Biochemist: One leucine stands out in this site, just where a strand of the target gives way to a helix. The protein is a RusA family crossover junction endodeoxyribonuclease from Enterobacterales, or possibly one domain of it.

The target sequence is MADNLLEIIVFGRPATVNRKGPKSLKAIWQSKVFNSASAEYTGMQVKYKTTFKIFYFPHNNSYSDVDNGLKFTIDALAPVVMENDRQITRIIAERFVKEPGKSLVVPLSLAPSIAKILEIRENNSPAEYMTLIKLEKYKCNGGKLW

The starting minibinder is SDHPVTLVTKRVRADGREVPLAVIYDRVREEATVTVLPRELAPLLTLDELLAQFPPGFRLASSEPEGDAERYHFVRQ

A model of the two together, with the target as the first chain:
């Protein structure tokens, strides 16, 4: 499938629009996103519609709403891959707070990447916040309006 | 289509060692994958121990190294 544009894992707590904190945290987060995306994507900016997928793996129960990490992340990532962030037509965001021994239900295409994230979590001390970002070509749902 | 699958990670005790596993169970295709990382720990697990990680009725179809891991692929009998 030639629809995948980018798939990256970024460490550290995402900067969020509703959180007070030093401005350096936003800059640090955005630099990590930009650097990871630039290392992974070396092609020309695409002009077609895209789907943005973001999956959060917090290391503890201190996490923001699923939509609050979108703006600063997209601002840093979109210029690497696309001409204009208005090309983002669909956003899928999900948080995975792992409970010991519990299974996750994940998309087949992301299962290996998520398994790697969970293994990194088990082996790292201290545990770190991880975020999986995937950007794809937008696929219309066969002409359906909703 | 990118249909959903179940994913669980765990550690299984074998031969006095903790062996990390990732189990992917695809109910739609009736397939399972077990990944052992690091690959060096894979010989500590028997086939029966691998089969115990998901519902019965599967057979081992293949195994191969994948980077630093060993991947086992199972299909419905």

How do they fit together?

Structural biologist: That leucine is target L108. Binder H3, V5 and L7 form backbone hydrogen bonds with target L108, V106 and L104, pairing strand with strand. Binder D2 sits by target S109, while L7, T9 and I24 lean on the target's helical stretch. All structures and binding effects here are computed estimates, untested by experiment.

Biochemist: What does G67D/E70Q do to the binder?

Structural biologist: It gives a better predicted binder and becomes the current lead. Neither loop position 67 nor position 70, in the fifth strand, touches the target consistently before or after, so contacts leave the gain unexplained.

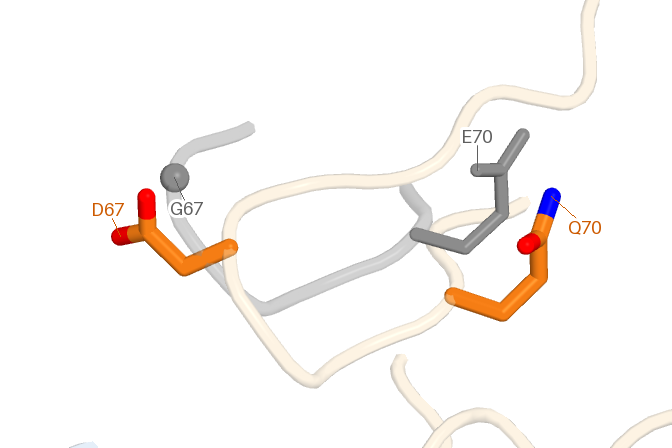
G67D/E70Q, with no target residue near enough to draw; close-ups show old side chains gray, new ones orange and target residues blue. Throughout, dashed lines are the polar contacts of just the one model drawn; a bond that most other predictions lack is treated as absent in the text.

Biochemist: And V8Q/T9E, in the first strand?

Structural biologist: That mutant is a much poorer predicted binder. V8 had grazed target G101, K102 and S103, and T9 rested on target L118; now the binder has no reliable placement. Either mutation could be responsible.

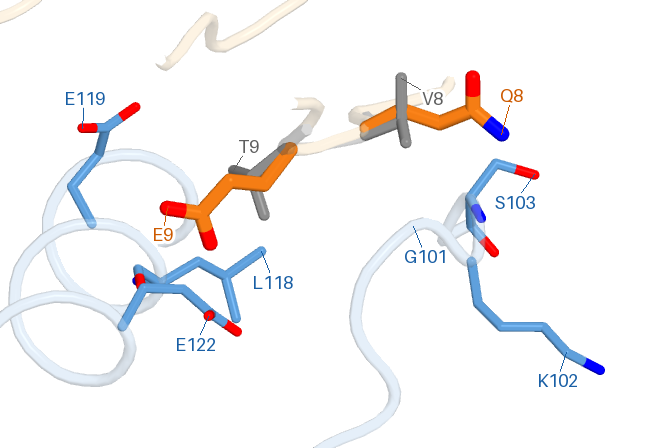
V8Q/T9E overlaid on the lead's pose, with target G101, K102, S103, L118 and E122.

Biochemist: What about T9E alone?

Structural biologist: It is a poorer predicted binder too, though less drastically, suggesting V8Q added to the damage. E9 keeps the L118 contact and gains a backbone hydrogen bond to target G101, but presses against negatively charged target E122. Binder R11 also loses its hydrogen bond to target N123. Repulsion may contribute in this arrangement.

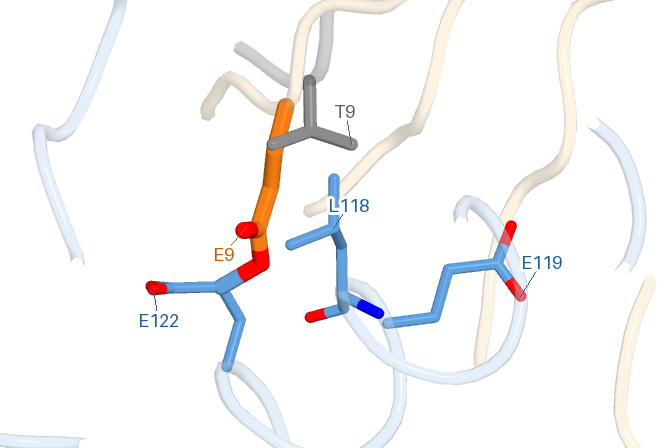
T9E with target L118, E119 and E122.

Biochemist: How does V5T/R11N fare, along the same strand?

Structural biologist: It comes out a far poorer predicted binder, without a dependable pose. Threonine puts a hydroxyl where V5 met the nonpolar L108, and asparagine lacks the reach and charge of R11, which bonded to N123. Both are plausible costs.

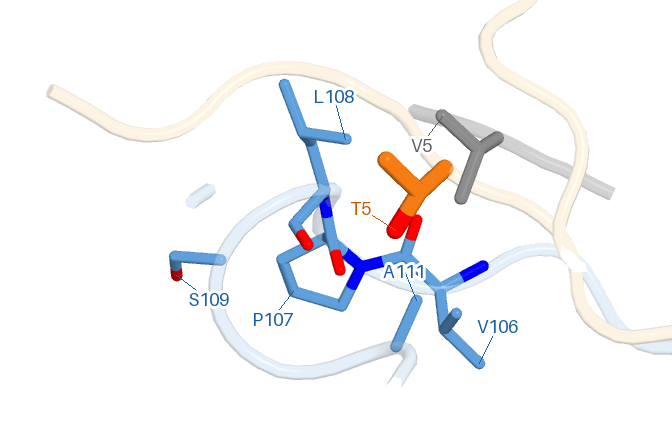
V5T overlaid on the lead's pose, with target V106, P107 and L108.

Biochemist: Near the binder's N-terminus, what about D2V/P4S?

Structural biologist: This is a much poorer predicted binder, and its docking is uncertain. D2 had hydrogen-bonded to the backbone of L108 and S109 and to S109 itself, something a valine side chain cannot do. But P4, which lay against target W146, changes too, so the blame is unresolved.

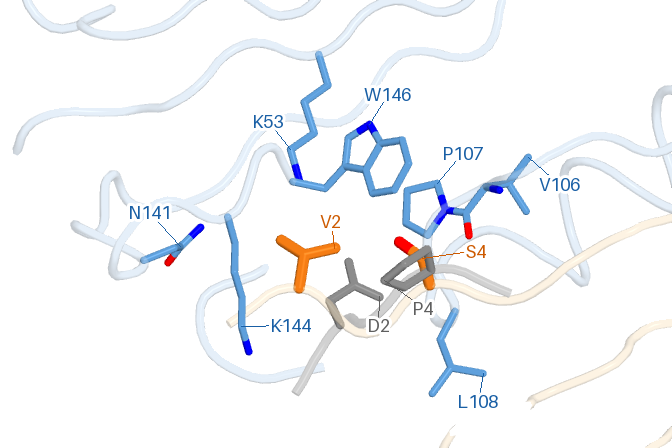
D2V/P4S overlaid on the lead's pose, with target P107, L108 and W146.

Biochemist: And T9H/L37N?

Structural biologist: Again we have a far poorer predicted binder with no settled pose. Histidine puts a ring where T9 met L118, and asparagine replaces a loop leucine that only brushed target E119. Their effects cannot be separated.

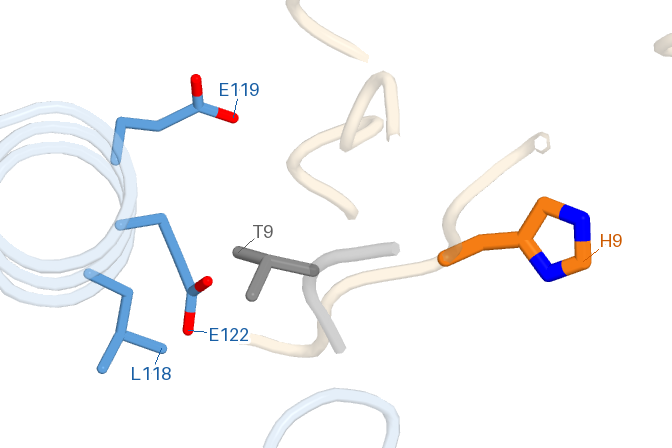
T9H overlaid on the lead's pose, with target L118, E119 and E122.

Biochemist: What comes of the loop mutations P38N/D68N?

Structural biologist: They make a better predicted binder, which takes over as the current lead. Neither position had a steady contact. Now N38 grazes N123, while N68 lies against E119 and N123 and hydrogen-bonds to E119 through the backbone. Binder R11 gains a salt bridge with E122, P20 meets E122 and L37 meets L118, although P4 and L7 give up some packing. Removing a negative charge may ease the approach to this acidic patch, but the credit belongs to the pair.

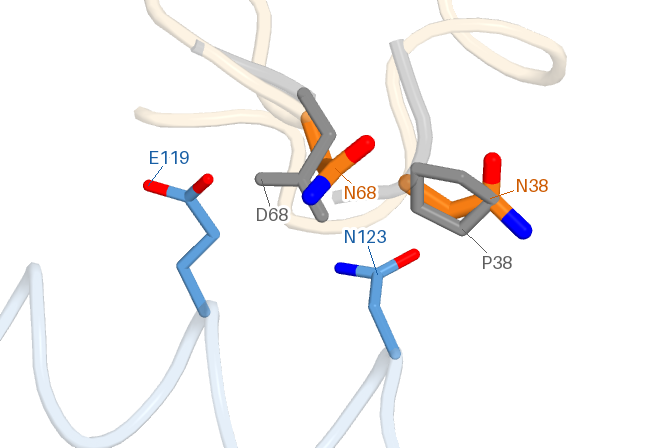
P38N/D68N with target E119 and N123, the old binder overlaid on the new pose.

Biochemist: From there, what does D2F/N68L do?

Structural biologist: The result is a much poorer predicted binder. L68 retains the contacts of N68, whereas F2 keeps only target P107 and loses the aspartate's hydrogen bonds. That points toward position 2, without proving it.

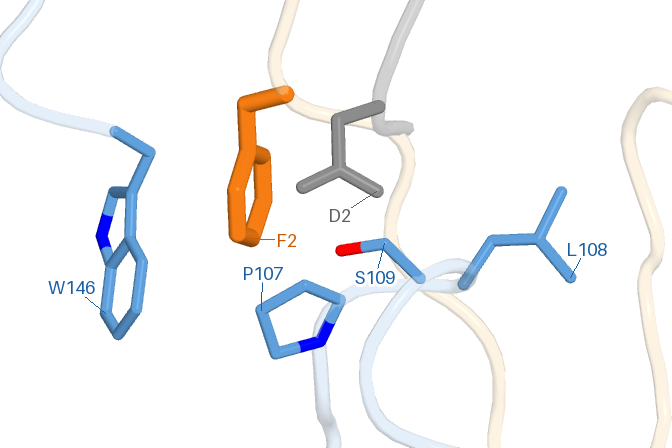
D2F with target P107, L108, S109 and W146.

Biochemist: And L7S/R29Q?

Structural biologist: That is a far poorer predicted binder, with no trustworthy placement. L7 sat against target A111 and I114, a nonpolar surface that a small, polar serine would cover badly. Loop residue R29 only skimmed L108, so I suspect L7S more, though it isn't isolated.

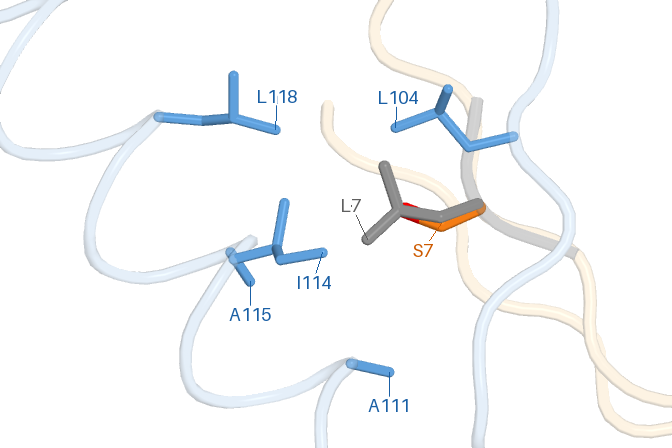
L7S overlaid on the lead's pose, with target L104, A111 and I114.

Biochemist: What happens with N38D?

Structural biologist: It yields a poorer predicted binder. The light touch on N123 disappears, neighboring L37 loses its packing on L118 and backbone bond to N123, and P20 leaves E122. The added negative charge may push this loop away from the target's glutamates.

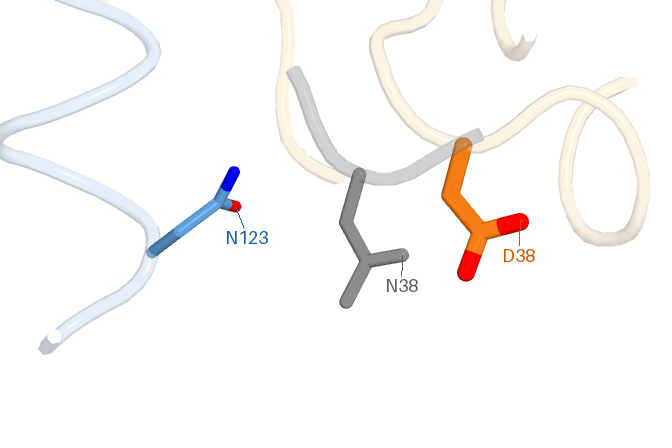
N38D with target N123.

Biochemist: How about A69M, in the fifth strand?

Structural biologist: The mutant is a much poorer predicted binder. Both alanine and methionine rest on E119, and binder L7 even gains packing on L104. Crowding is possible, but the contacts don't account for the drop.

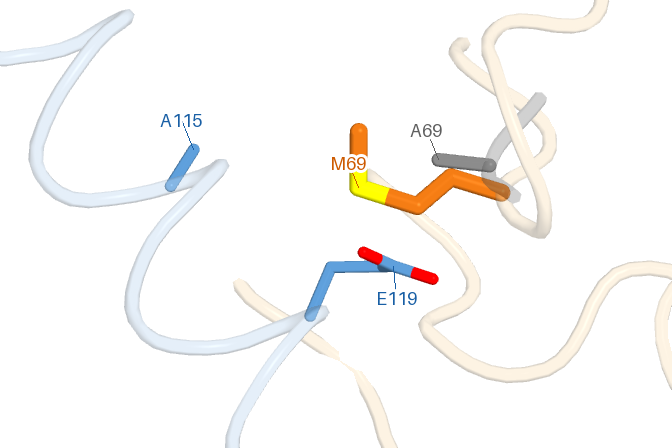
A69M with target A115 and E119.

Biochemist: And I24F/L37S?

Structural biologist: It is about as good a predicted binder as the current lead, which stays. Position 24, in the second strand, trades A111 for L108. S37 barely reaches E119 and N123, where leucine covered L118, E119 and E122, and binder D67 loses a salt bridge it had formed with target K116. Extra packing by L7 and V8 may compensate.

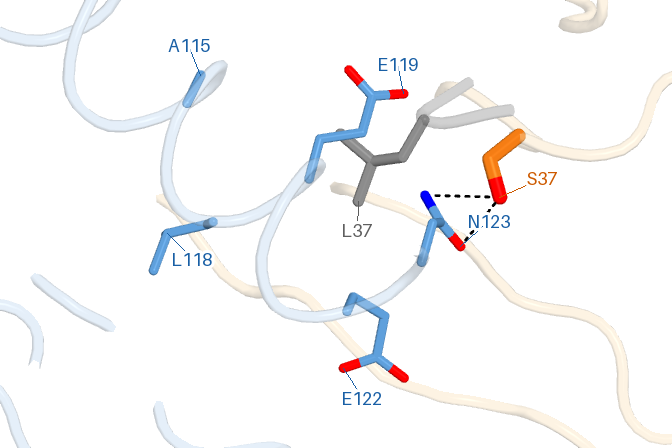
L37S with target L118, E119, E122 and N123.

Biochemist: What does A22W do in the second strand?

Structural biologist: It makes a poorer predicted binder. Alanine hardly reached L118; tryptophan lies against target A115, K116 and E119. The pose shifts, pulling P20 off E122 and L37 off L118 and E122. The big ring seems to win its contacts at its neighbors' expense.

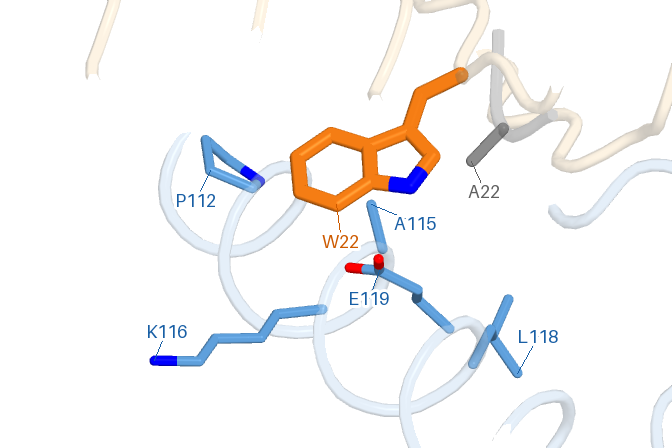
A22W with target A115, K116, L118 and E119.

Biochemist: And L37R/D67Y?

Structural biologist: Together they give a poorer predicted binder. Arginine might seem suited to an acidic patch, yet R37 keeps only the E119 contact. Y67 forfeits the K116 salt bridge, and the R11 bridge and N68 hydrogen bond go too. T9 gains a hydrogen bond to E122, apparently too little in return.

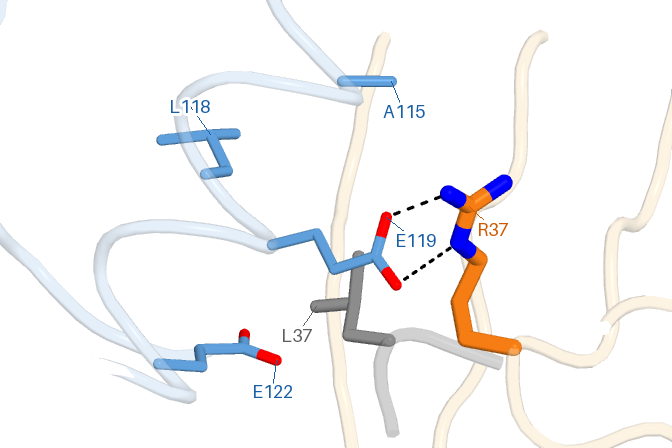
L37R with target A115, L118, E119 and E122.

Biochemist: What about T9E on the current lead, which now carries P38N/D68N?

Structural biologist: Here it is a better predicted binder and becomes the current lead. E9 packs on L118 as threonine did and again sits near E122, so its contacts don't explain the reversal. One possibility is that R11, now bridged to E122, offsets the repulsion.

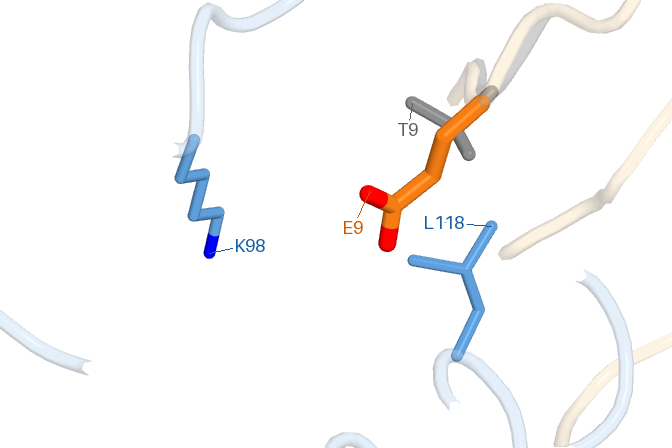
T9E with target K98 and L118.

Biochemist: How does D26E fare, in the second strand?

Structural biologist: It is a much poorer predicted binder. The side chain keeps its charge, grows by one carbon and still just grazes L108. L7 trades A111 for A115, and L37 loses L118 and E119, but why so small a change does this is unclear.

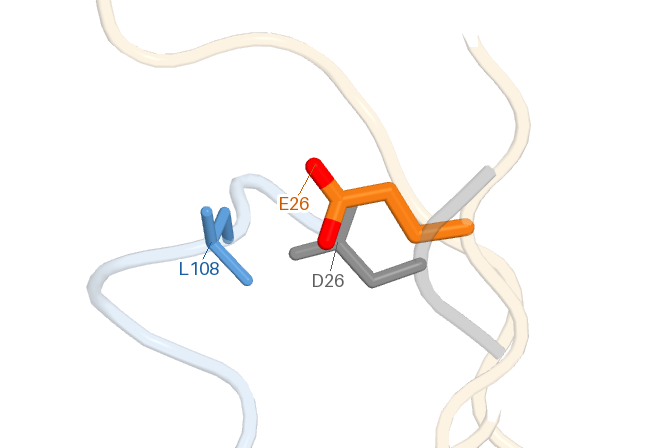
D26E with target L108.

Biochemist: And D2M/A22M?

Structural biologist: A far poorer predicted binder results. M2 abandons the hydrogen bonds at L108 and S109 and lies against W146. M22 packs on A115 and L118, which alanine only brushed, and E9 gains a salt bridge to target R121. The lost bonds may outweigh those gains, or bulk at 22 may itself hurt.

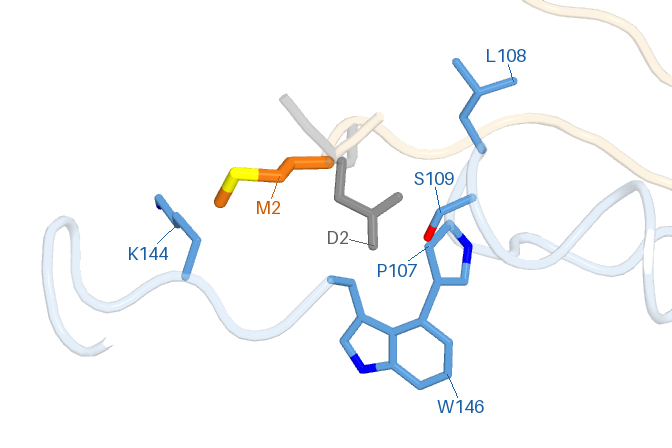
D2M with target P107, L108, S109 and W146.

Biochemist: What about L37Y?

Structural biologist: Tyrosine there makes a much poorer predicted binder. It keeps E119 and E122 but loses L118 and the backbone bond to N123, while N68 loses its bond to E119. The ring may be too bulky to seat the loop as leucine does.

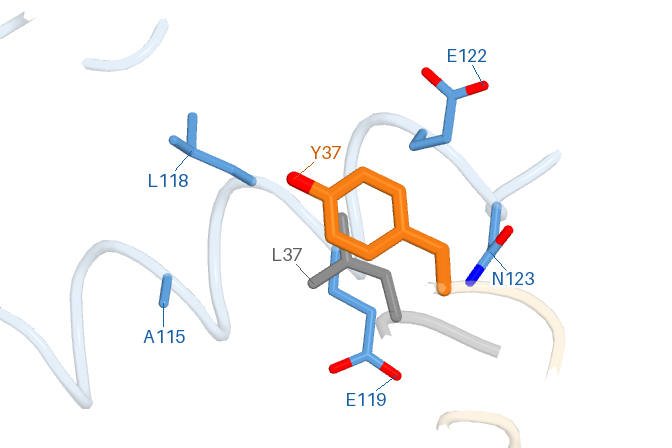
L37Y with target L118, E119, E122 and N123.

Biochemist: And N68S?

Structural biologist: It is neither a better nor a poorer predicted binder to any clear degree, so N68 stays. Serine preserves the packing on E119 and N123 and the backbone hydrogen bond, suggesting the amide is dispensable.

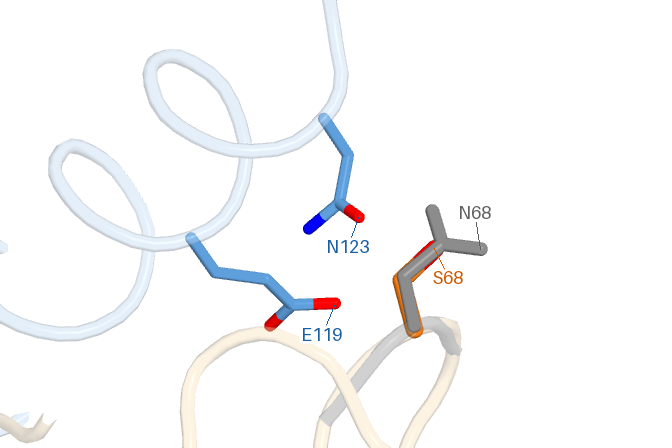
N68S with target E119 and N123.

Biochemist: Which design comes out best overall?

Structural biologist: The one carrying T9E/P38N/G67D/D68N/E70Q. It is a far better predicted binder than the start, with a confidently modeled interface.

Its sequence is SDHPVTLVEKRVRADGREVPLAVIYDRVREEATVTVLNRELAPLLTLDELLAQFPPGFRLASSEPEDNAQRYHFVRQ

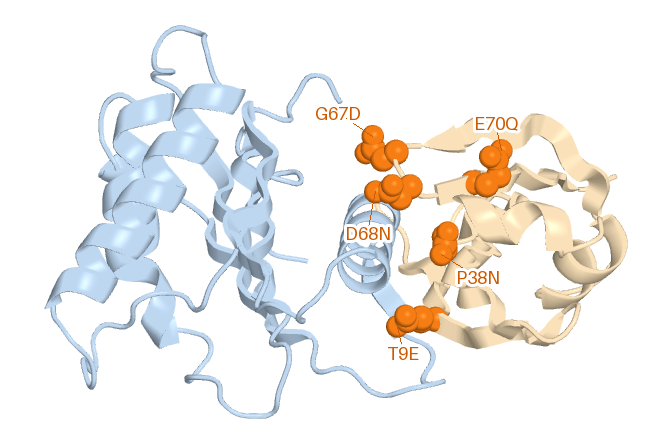
The final complex, with the target pale blue, the binder pale orange and side chains changed from the start as orange spheres.

Biochemist: So what does this target want from a binder?

Structural biologist: The predictions favor a strand paired with target L104, V106 and L108, with nonpolar binder V5 and L7 covering L108, A111 and I114. They favor aspartate at binder position 2, hydrogen-bonding at L108 and S109. The evidence for these three side chains comes from double mutants, so it is suggestive.

Along the target helix, they favor binder R11 opposite E122, D67 opposite K116, and neutral polar residues at 38 and 68, where serine serves as well as asparagine at the latter. Leucine suits position 37, although serine is tolerated alongside I24F. Glutamate at 9 helps only after the P38N/D68N change.

They disfavor a negative charge at 38, lengthening D26, and larger side chains at 22, 37 and 69, even when a bigger residue gains contacts of its own.